The starting design is a nanobody that sits against a YCII-related domain-containing protein from Actinomycetes.

Target: MPRFMGFVRMEEGIGTPPQALFDAMDAHIGERAAKGVFLDGGGLYGTEDAVNFVVRQGEVSRVDGPYAEAKEVVGGWAIMQYDTLEEAVADQREFAELHAKYWPEATVVATLRQISTGPEAPGD

Starting nanobody: EVQLVESGGGVVQPGGSLRLSCAASGFTAEIIVSYWYRQAAGIERELIASIDGEDKTYYVDSVKGRFTISRDNSENTMYLQMNSLRAEDTGLYYCAKLTRDRDPNAFYKLLTWYWGQGTLVTVSS

This is the structural model for those sequences.
Amino acid sequence: MPRFMGFVRMEEGIGTPPQALFDAMDAHIGERAAKGVFLDGGGLYGTEDAVNFVVRQGEVSRVDGPYAEAKEVVGGWAIMQYDTLEEAVADQREFAELHAKYWPEATVVATLRQISTGPEAPGD
Amino acid sequence: EVQLVESGGGVVQPGGSLRLSCAASGFTAEIIVSYWYRQAAGIERELIASIDGEDKTYYVDSVKGRFTISRDNSENTMYLQMNSLRAEDTGLYYCAKLTRDRDPNAFYKLLTWYWGQGTLVTVSS
């Protein structure tokens, strides 16, 4: 079954989601987890403890957080499985609509990408 | 420490019944969904049944009408009643729980999976 990665991107310092949004996200995730379409997911901390290794012109350098203001960060992620892209898009749309309803003052981007297939595995 | 302990597995003839138990202890986070998975030899684990915090249940088609998930709120124990067992039901049965933990420093709440060690069910004549 095809797998998809969803994630939510935002500006550093956007603030904390309202409790009503957390409750609605929990219900959305719980229903899909119970049906076996939500596989895994979670939140990420802010970028205070983030570590980046920048590779440029054959050299590696380390740049630590916190990120500059207005820089895009990922706040949360999910792995899901659906038979079709259209089903996964519907899931991600519903998730984005929860943000519009319960956190209208925020600007976030709910991104969906299909996970590439590797070598064929037995029984999968 | 969080623990999930399955019990009640064994050897049974086709058409027989077993009742599995999953005892939970040490949870401080809210349990969102509780599950039974099974794994036959050479196959990836498959979800077979789940129950959420509002007692809504889900079953895969292969076990509907034969298996019943339930829980005992007073004992932190979840059950799987398995009736009309078939050879293809043979496998290692795991309980799992998805929890929500509160962390004021994360953008979104932390979600954590916990797994038991499994209990073996063998259906053979």

Numbering is sequential along each chain, with no antibody scheme, and residues are the binder's unless marked as the target's. CDR1 and CDR2 rest on the helix around target A34. CDR3 supplies most of the interface, setting Y108 among target V8, M10 and M25 and pairing R100 and K109 with target D26. All structures and binding outcomes here are computed predictions, not measurements.

Does the K109M variant retain less affinity than the starting design?

Result: No, it is predicted to hold far more, and becomes the current lead. In CDR3, lysine lies against target F22 and forms a salt bridge with target D26. Methionine trades these for packing on target M25 and I29 and a backbone hydrogen bond to target G43. This largely nonpolar patch seems to prefer an uncharged side chain.

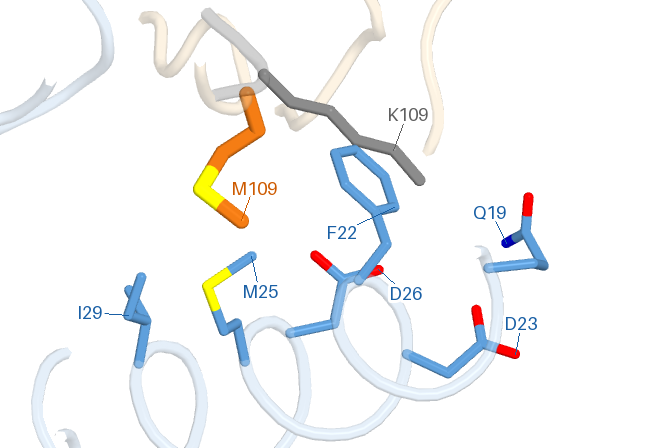
K109M near target F22, M25, D26 and I29, with the old side chain gray, the new one orange and target residues blue. In every panel, a dashed line is a polar contact in that particular model; the description keeps to bonds found in a majority of the models.

Are V33L and A106Y tolerated without loss of affinity?

Result: No, predicted affinity falls sharply, and the lead stays. V33 in CDR1 touches target G30 and A34, while A106 in CDR3 touches target Y45. The variant cannot be placed reliably, so crowding by the larger side chains is only a guess.

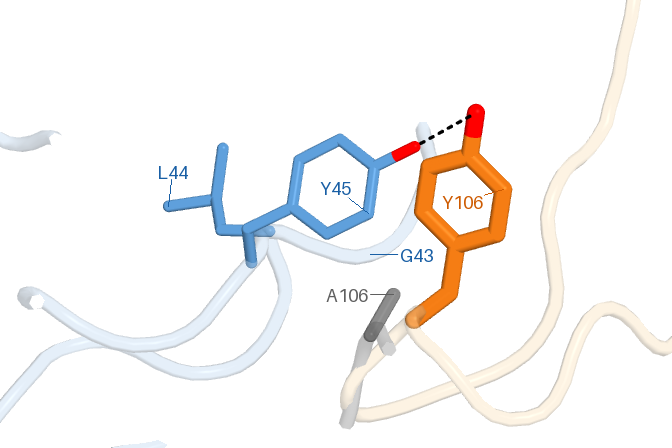
A106Y beside target G43, L44 and Y45.

Is F107I worth making?

Result: Probably not; binding is predicted to fall. Isoleucine keeps this CDR3 position's contacts with target M10, L44 and G75, but exchanges target I14 and V73 for Y45 and G46. Elsewhere, some packing is gained, but Y35 loses a hydrogen bond to the backbone of target A33 and Y108 leaves target G76, suggesting a less favorable seating.

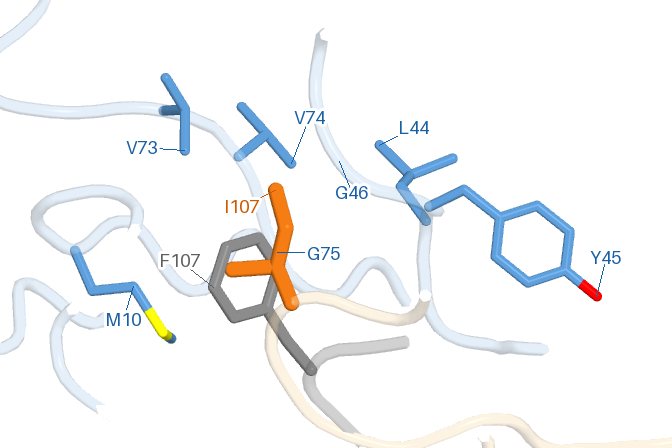
F107I among target M10, Y45, G46, V73 and G75.

I32F with D52W: keep or toss?

Result: Keep; predicted binding improves, making this the current lead. I32 in CDR1 only grazes target G30, and D52 in CDR2 has no consistent partner. F32 now covers target D26, I29 and G30, while W52 lies on target E31 and A34. The rings plausibly fill space over the helix's small glycine and alanine, though this step cannot apportion the gain.

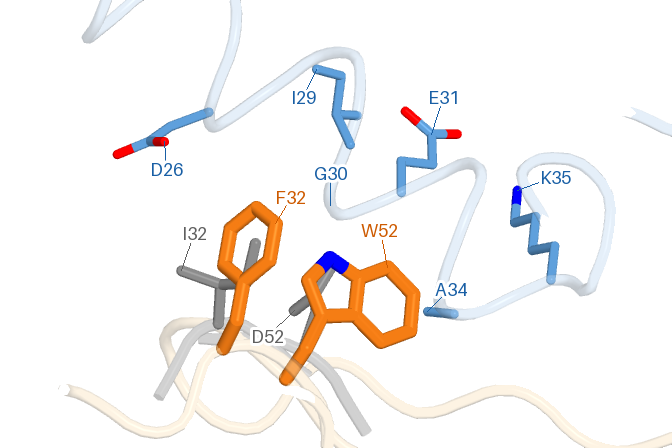
I32F and D52W along target D26, I29, G30, E31 and A34.

True or false: F107P with L111Y would favor binding over the current lead?

Result: True, as modelled, and both CDR3 edits are carried forward. Proline stays on target M10 and G75 but gives up target I14, G15 and the backbone bond to target L44. Where leucine touches only target F38, tyrosine also reaches target I29 and G41. L98 gains target F38, while M109 sheds some helix packing. The added coverage may outweigh the losses, but neither edit is tested alone.

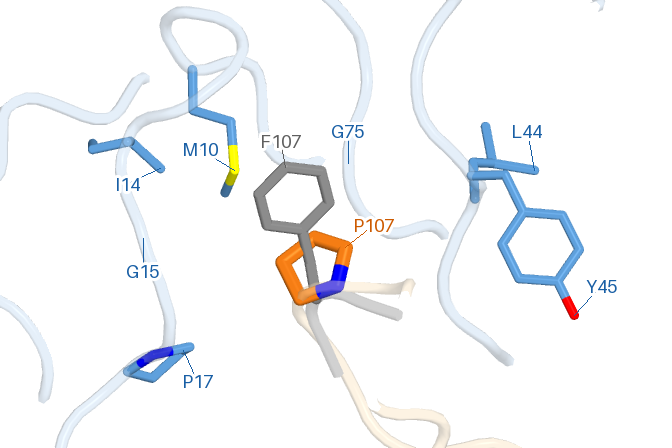
F107P near target M10, I14, G15, L44 and G75.

Does the P107I variant retain less affinity than the current lead?

Result: No, it is predicted to retain about the same, so proline stays. Isoleucine keeps target M10 and swaps target G75 for P17, apparently an even trade of nonpolar packing.

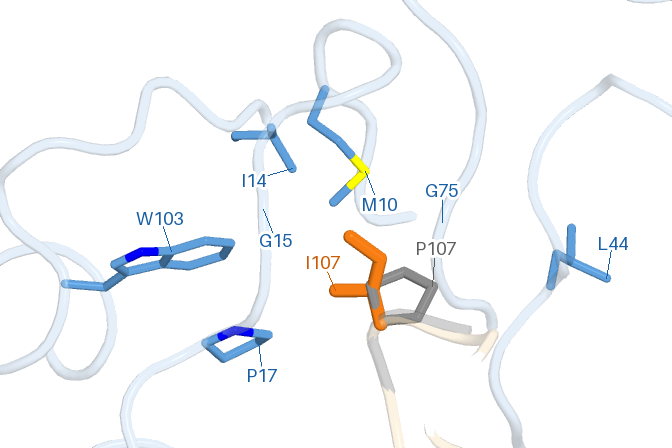
P107I beside target M10, P17 and G75.

Are R102M and M109Y tolerated without loss of affinity?

Result: Yes, with computed affinity about unchanged, and the lead stays. Both CDR3 positions still touch target F22, although R102's hydrogen bond to target Q19 and M109's backbone bond to target G43 disappear. Those bonds may add little, or the new packing may compensate.

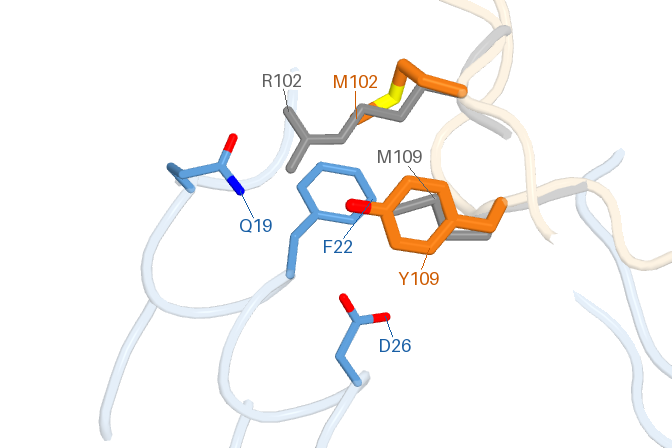
R102M and M109Y around target Q19, F22 and D26.

What about F32T with Y111F: worth it?

Result: Probably not; weaker binding is expected. F111 keeps tyrosine's contacts with target I29, F38 and G41, whereas T32 loses target D26 and I29 and merely brushes target G30. That points toward the missing ring at position 32, without isolating it.

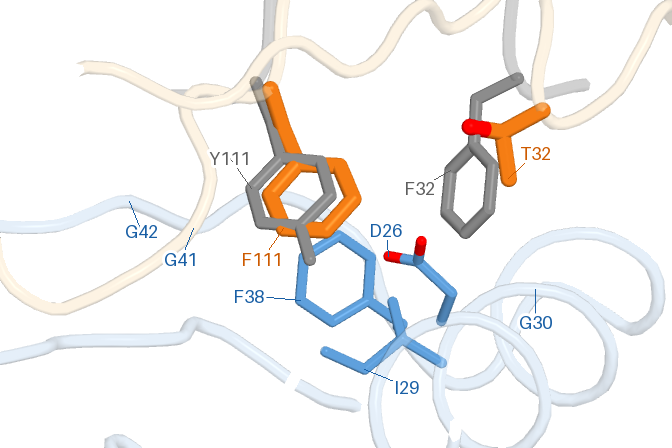
F32T and Y111F near target D26, I29, G30, F38 and G41.

W52Y: keep or toss, binding-wise?

Result: Either. Predicted binding hardly moves, and tryptophan stays. Tyrosine covers the same target G30, E31 and A34, so a smaller aromatic face appears sufficient on this helix.

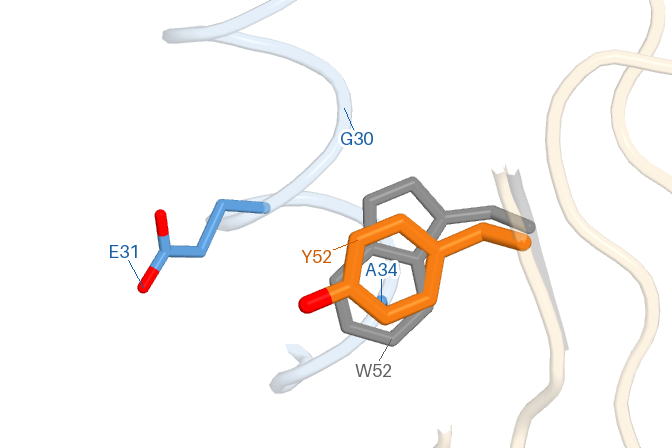
W52Y against target G30, E31 and A34.

True or false: Y111I would favor binding over the current lead?

Result: False; it is predicted to disfavor binding. Isoleucine holds target F38 and G41 but misses target I29, and L98 also parts from target F38. Despite some new contacts elsewhere in CDR3, a ring seems better able to span the gap between the target's helix and strand.

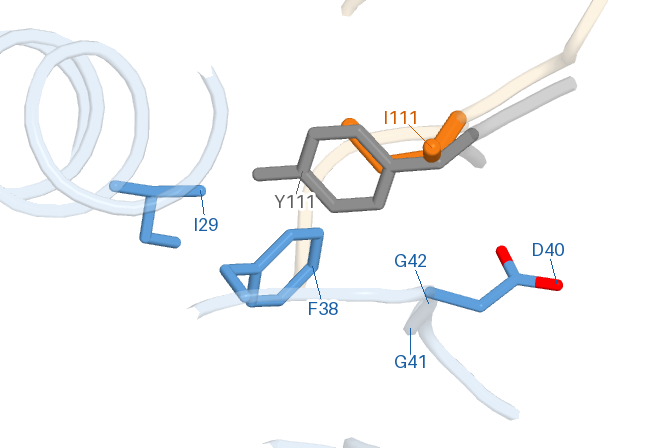
Y111I among target I29, F38 and G41.

Does the variant with R100Y and P107T retain less affinity than the current lead?

Result: Yes, its predicted affinity is lower. Tyrosine at CDR3 position 100 still touches target D26 but cannot form the salt bridge. Threonine swaps target G75 for P17 and brings a polar hydroxyl near nonpolar target M10. Either change could account for the loss.

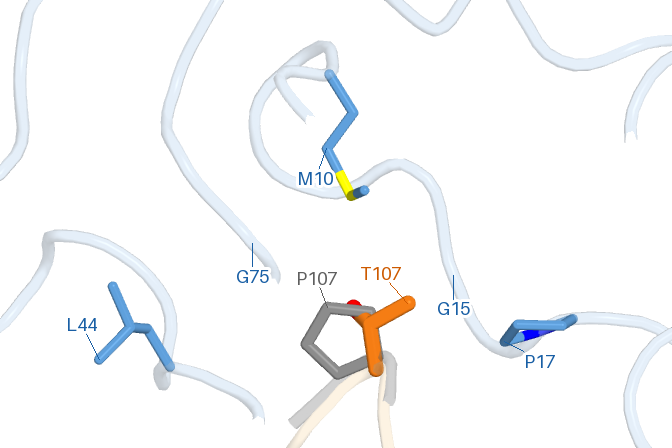
P107T beside target M10, P17 and G75.

Is M109Y alone tolerated without loss of affinity?

Result: Yes, with modelled affinity essentially unchanged; methionine stays. Both residues rest on target F22 and make the backbone hydrogen bond to target G43, which suggests room for different large, uncharged side chains.

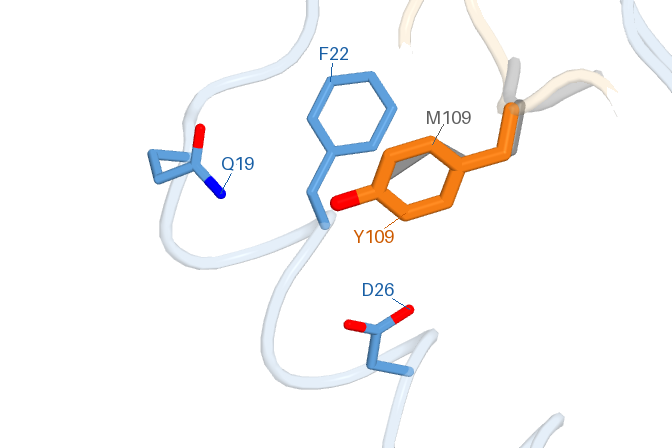
M109Y near target Q19, F22 and D26.

Is R100Q with R102W worth making?

Result: Not for binding; little change is expected, and both arginines stay. Glutamine replaces the salt bridge to target D26 with a hydrogen bond. Tryptophan keeps target F22 but drops the bond to target Q19. Positive charge thus seems dispensable here, at least in this combination.

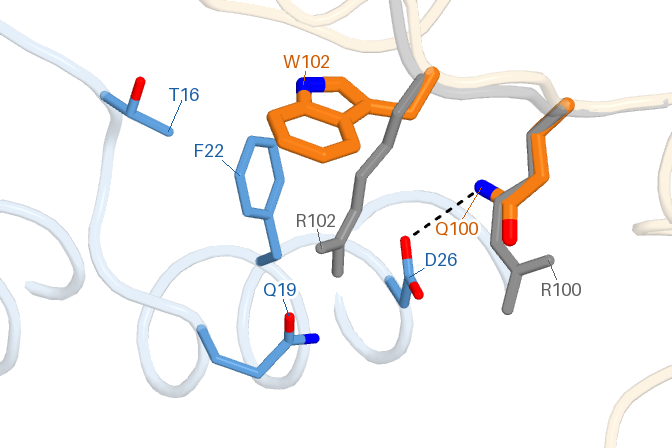
R100Q and R102W around target Q19, F22 and D26.

N105Y: keep or toss?

Result: Either. Binding is predicted to be much the same, and asparagine stays. Both side chains at this CDR3 position lean on target Y45, and the added ring finds no further partner.

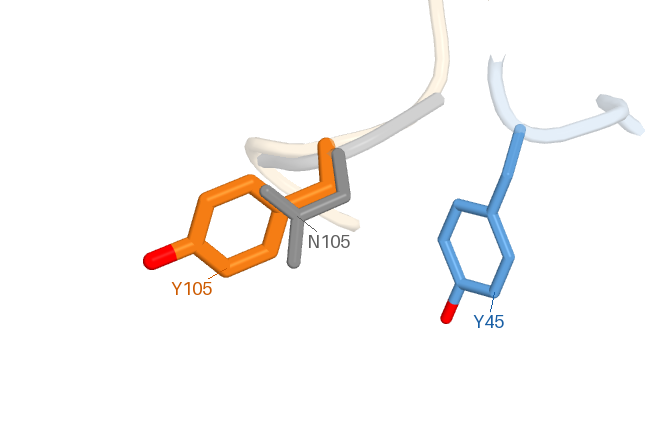
N105Y next to target Y45.

True or false: Y108L with Y111I would favor binding over the current lead?

Result: False; predicted binding drops steeply. Y108 fills a pocket lined by target V8, M10, M25, G75 and G76 and hydrogen-bonds to target H99. Leucine reaches only target M25, G43 and G76 and lacks that bond, while I111 again misses target I29. The drop exceeds that of Y111I alone, implying an added cost from Y108L.

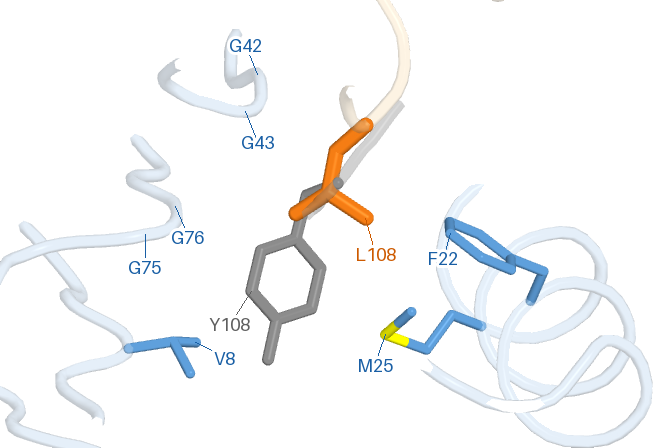
Y108L among target V8, M25, G43, G75 and G76.

Does the variant with W52A and Y111D retain less affinity than the current lead?

Result: Yes, it is predicted to retain far less. Alanine abandons target G30 and E31 and scarcely reaches target A34. Aspartate gains a backbone bond to target G41, but loses target I29 and puts a charge beside target F38. Removing either ring could hurt, and their shares are unresolved.

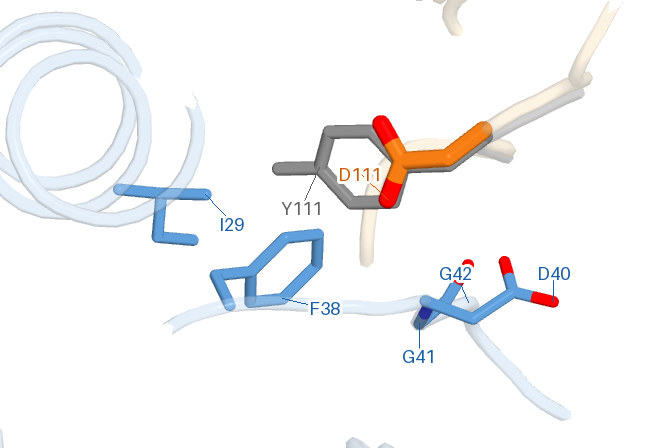
Y111D near target I29, F38, D40 and G41.

Are R102I and Y108R tolerated without loss of affinity?

Result: No, a loss is predicted. I102 lets go of target Q19 and F22. R108 still bonds to target H99 and touches target V8 and M25, but shifts from target M10, G75 and G76 to G42 and G43. M109 also loses its backbone bond. Burying a charge in a mostly nonpolar pocket may be costly, though both edits could contribute.

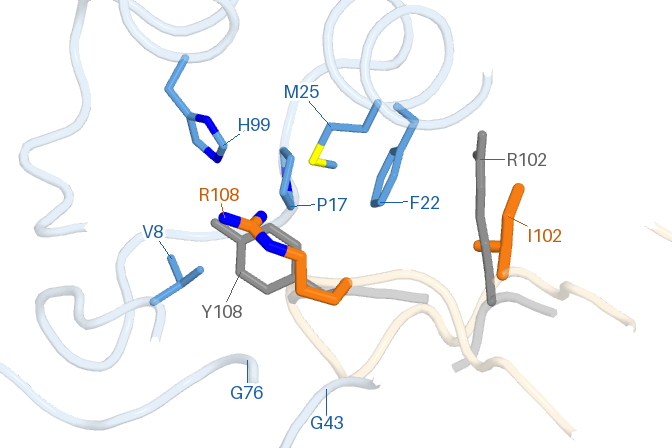
R102I and Y108R with target V8, F22, M25, G43 and H99.

What about Y58W with Y108K: worth it?

Result: Probably not; binding is predicted to weaken. In CDR2, W58 touches target K35 just as tyrosine does. K108 gives up the pocket contacts and the bond to target H99, touching only target G43. The vacated pocket is the likelier cause, although the edits are not separated.

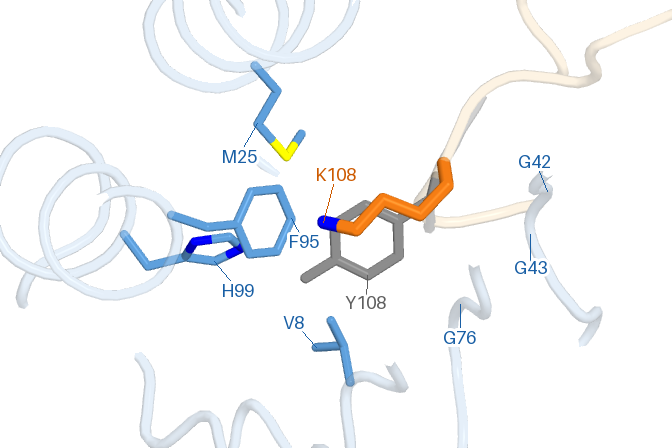
Y108K near target V8, M25, G43 and H99.

The best design overall carries I32F, D52W, F107P, K109M and L111Y. It is predicted to bind far better than the start, with a confidently modelled interface.

Final nanobody: EVQLVESGGGVVQPGGSLRLSCAASGFTAEIFVSYWYRQAAGIERELIASIWGEDKTYYVDSVKGRFTISRDNSENTMYLQMNSLRAEDTGLYYCAKLTRDRDPNAPYMLYTWYWGQGTLVTVSS

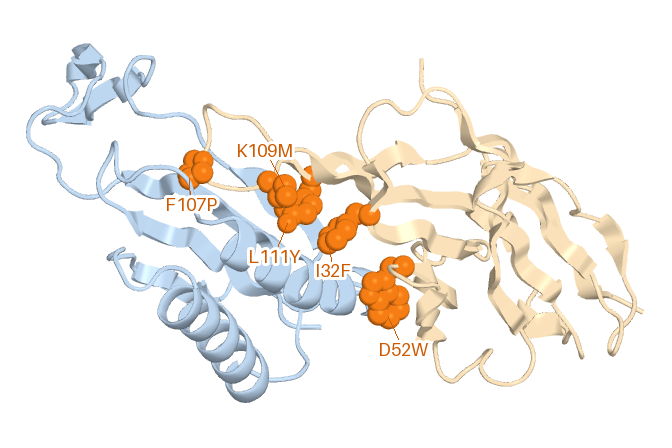
The final complex, with the target pale blue, the binder pale orange and side chains that differ from the start as orange spheres.

What does this target want from a binder? The predictions favor broad aromatic and nonpolar packing. They favor tyrosine at 108, filling the pocket at target V8, M10 and M25 while bonding to target H99, and a ring at 111 spanning target I29, F38 and G41. Along the helix from target D26 to A34, they favor phenylalanine at 32 together with tryptophan or tyrosine at 52.

Position 109 suits methionine or tyrosine, and 107 accepts proline or isoleucine in the final setting, although isoleucine trails phenylalanine earlier. Position 100 appears to suit a flexible hydrogen-bond donor for target D26, while 102 and 105 allow some variety.

The predictions argue against lysine at 109 and isoleucine at 111. On the less certain evidence of paired edits, they also discourage small residues at 32 and 52, leucine at 108, charges at 108 or 111, and enlarging 33 and 106 together.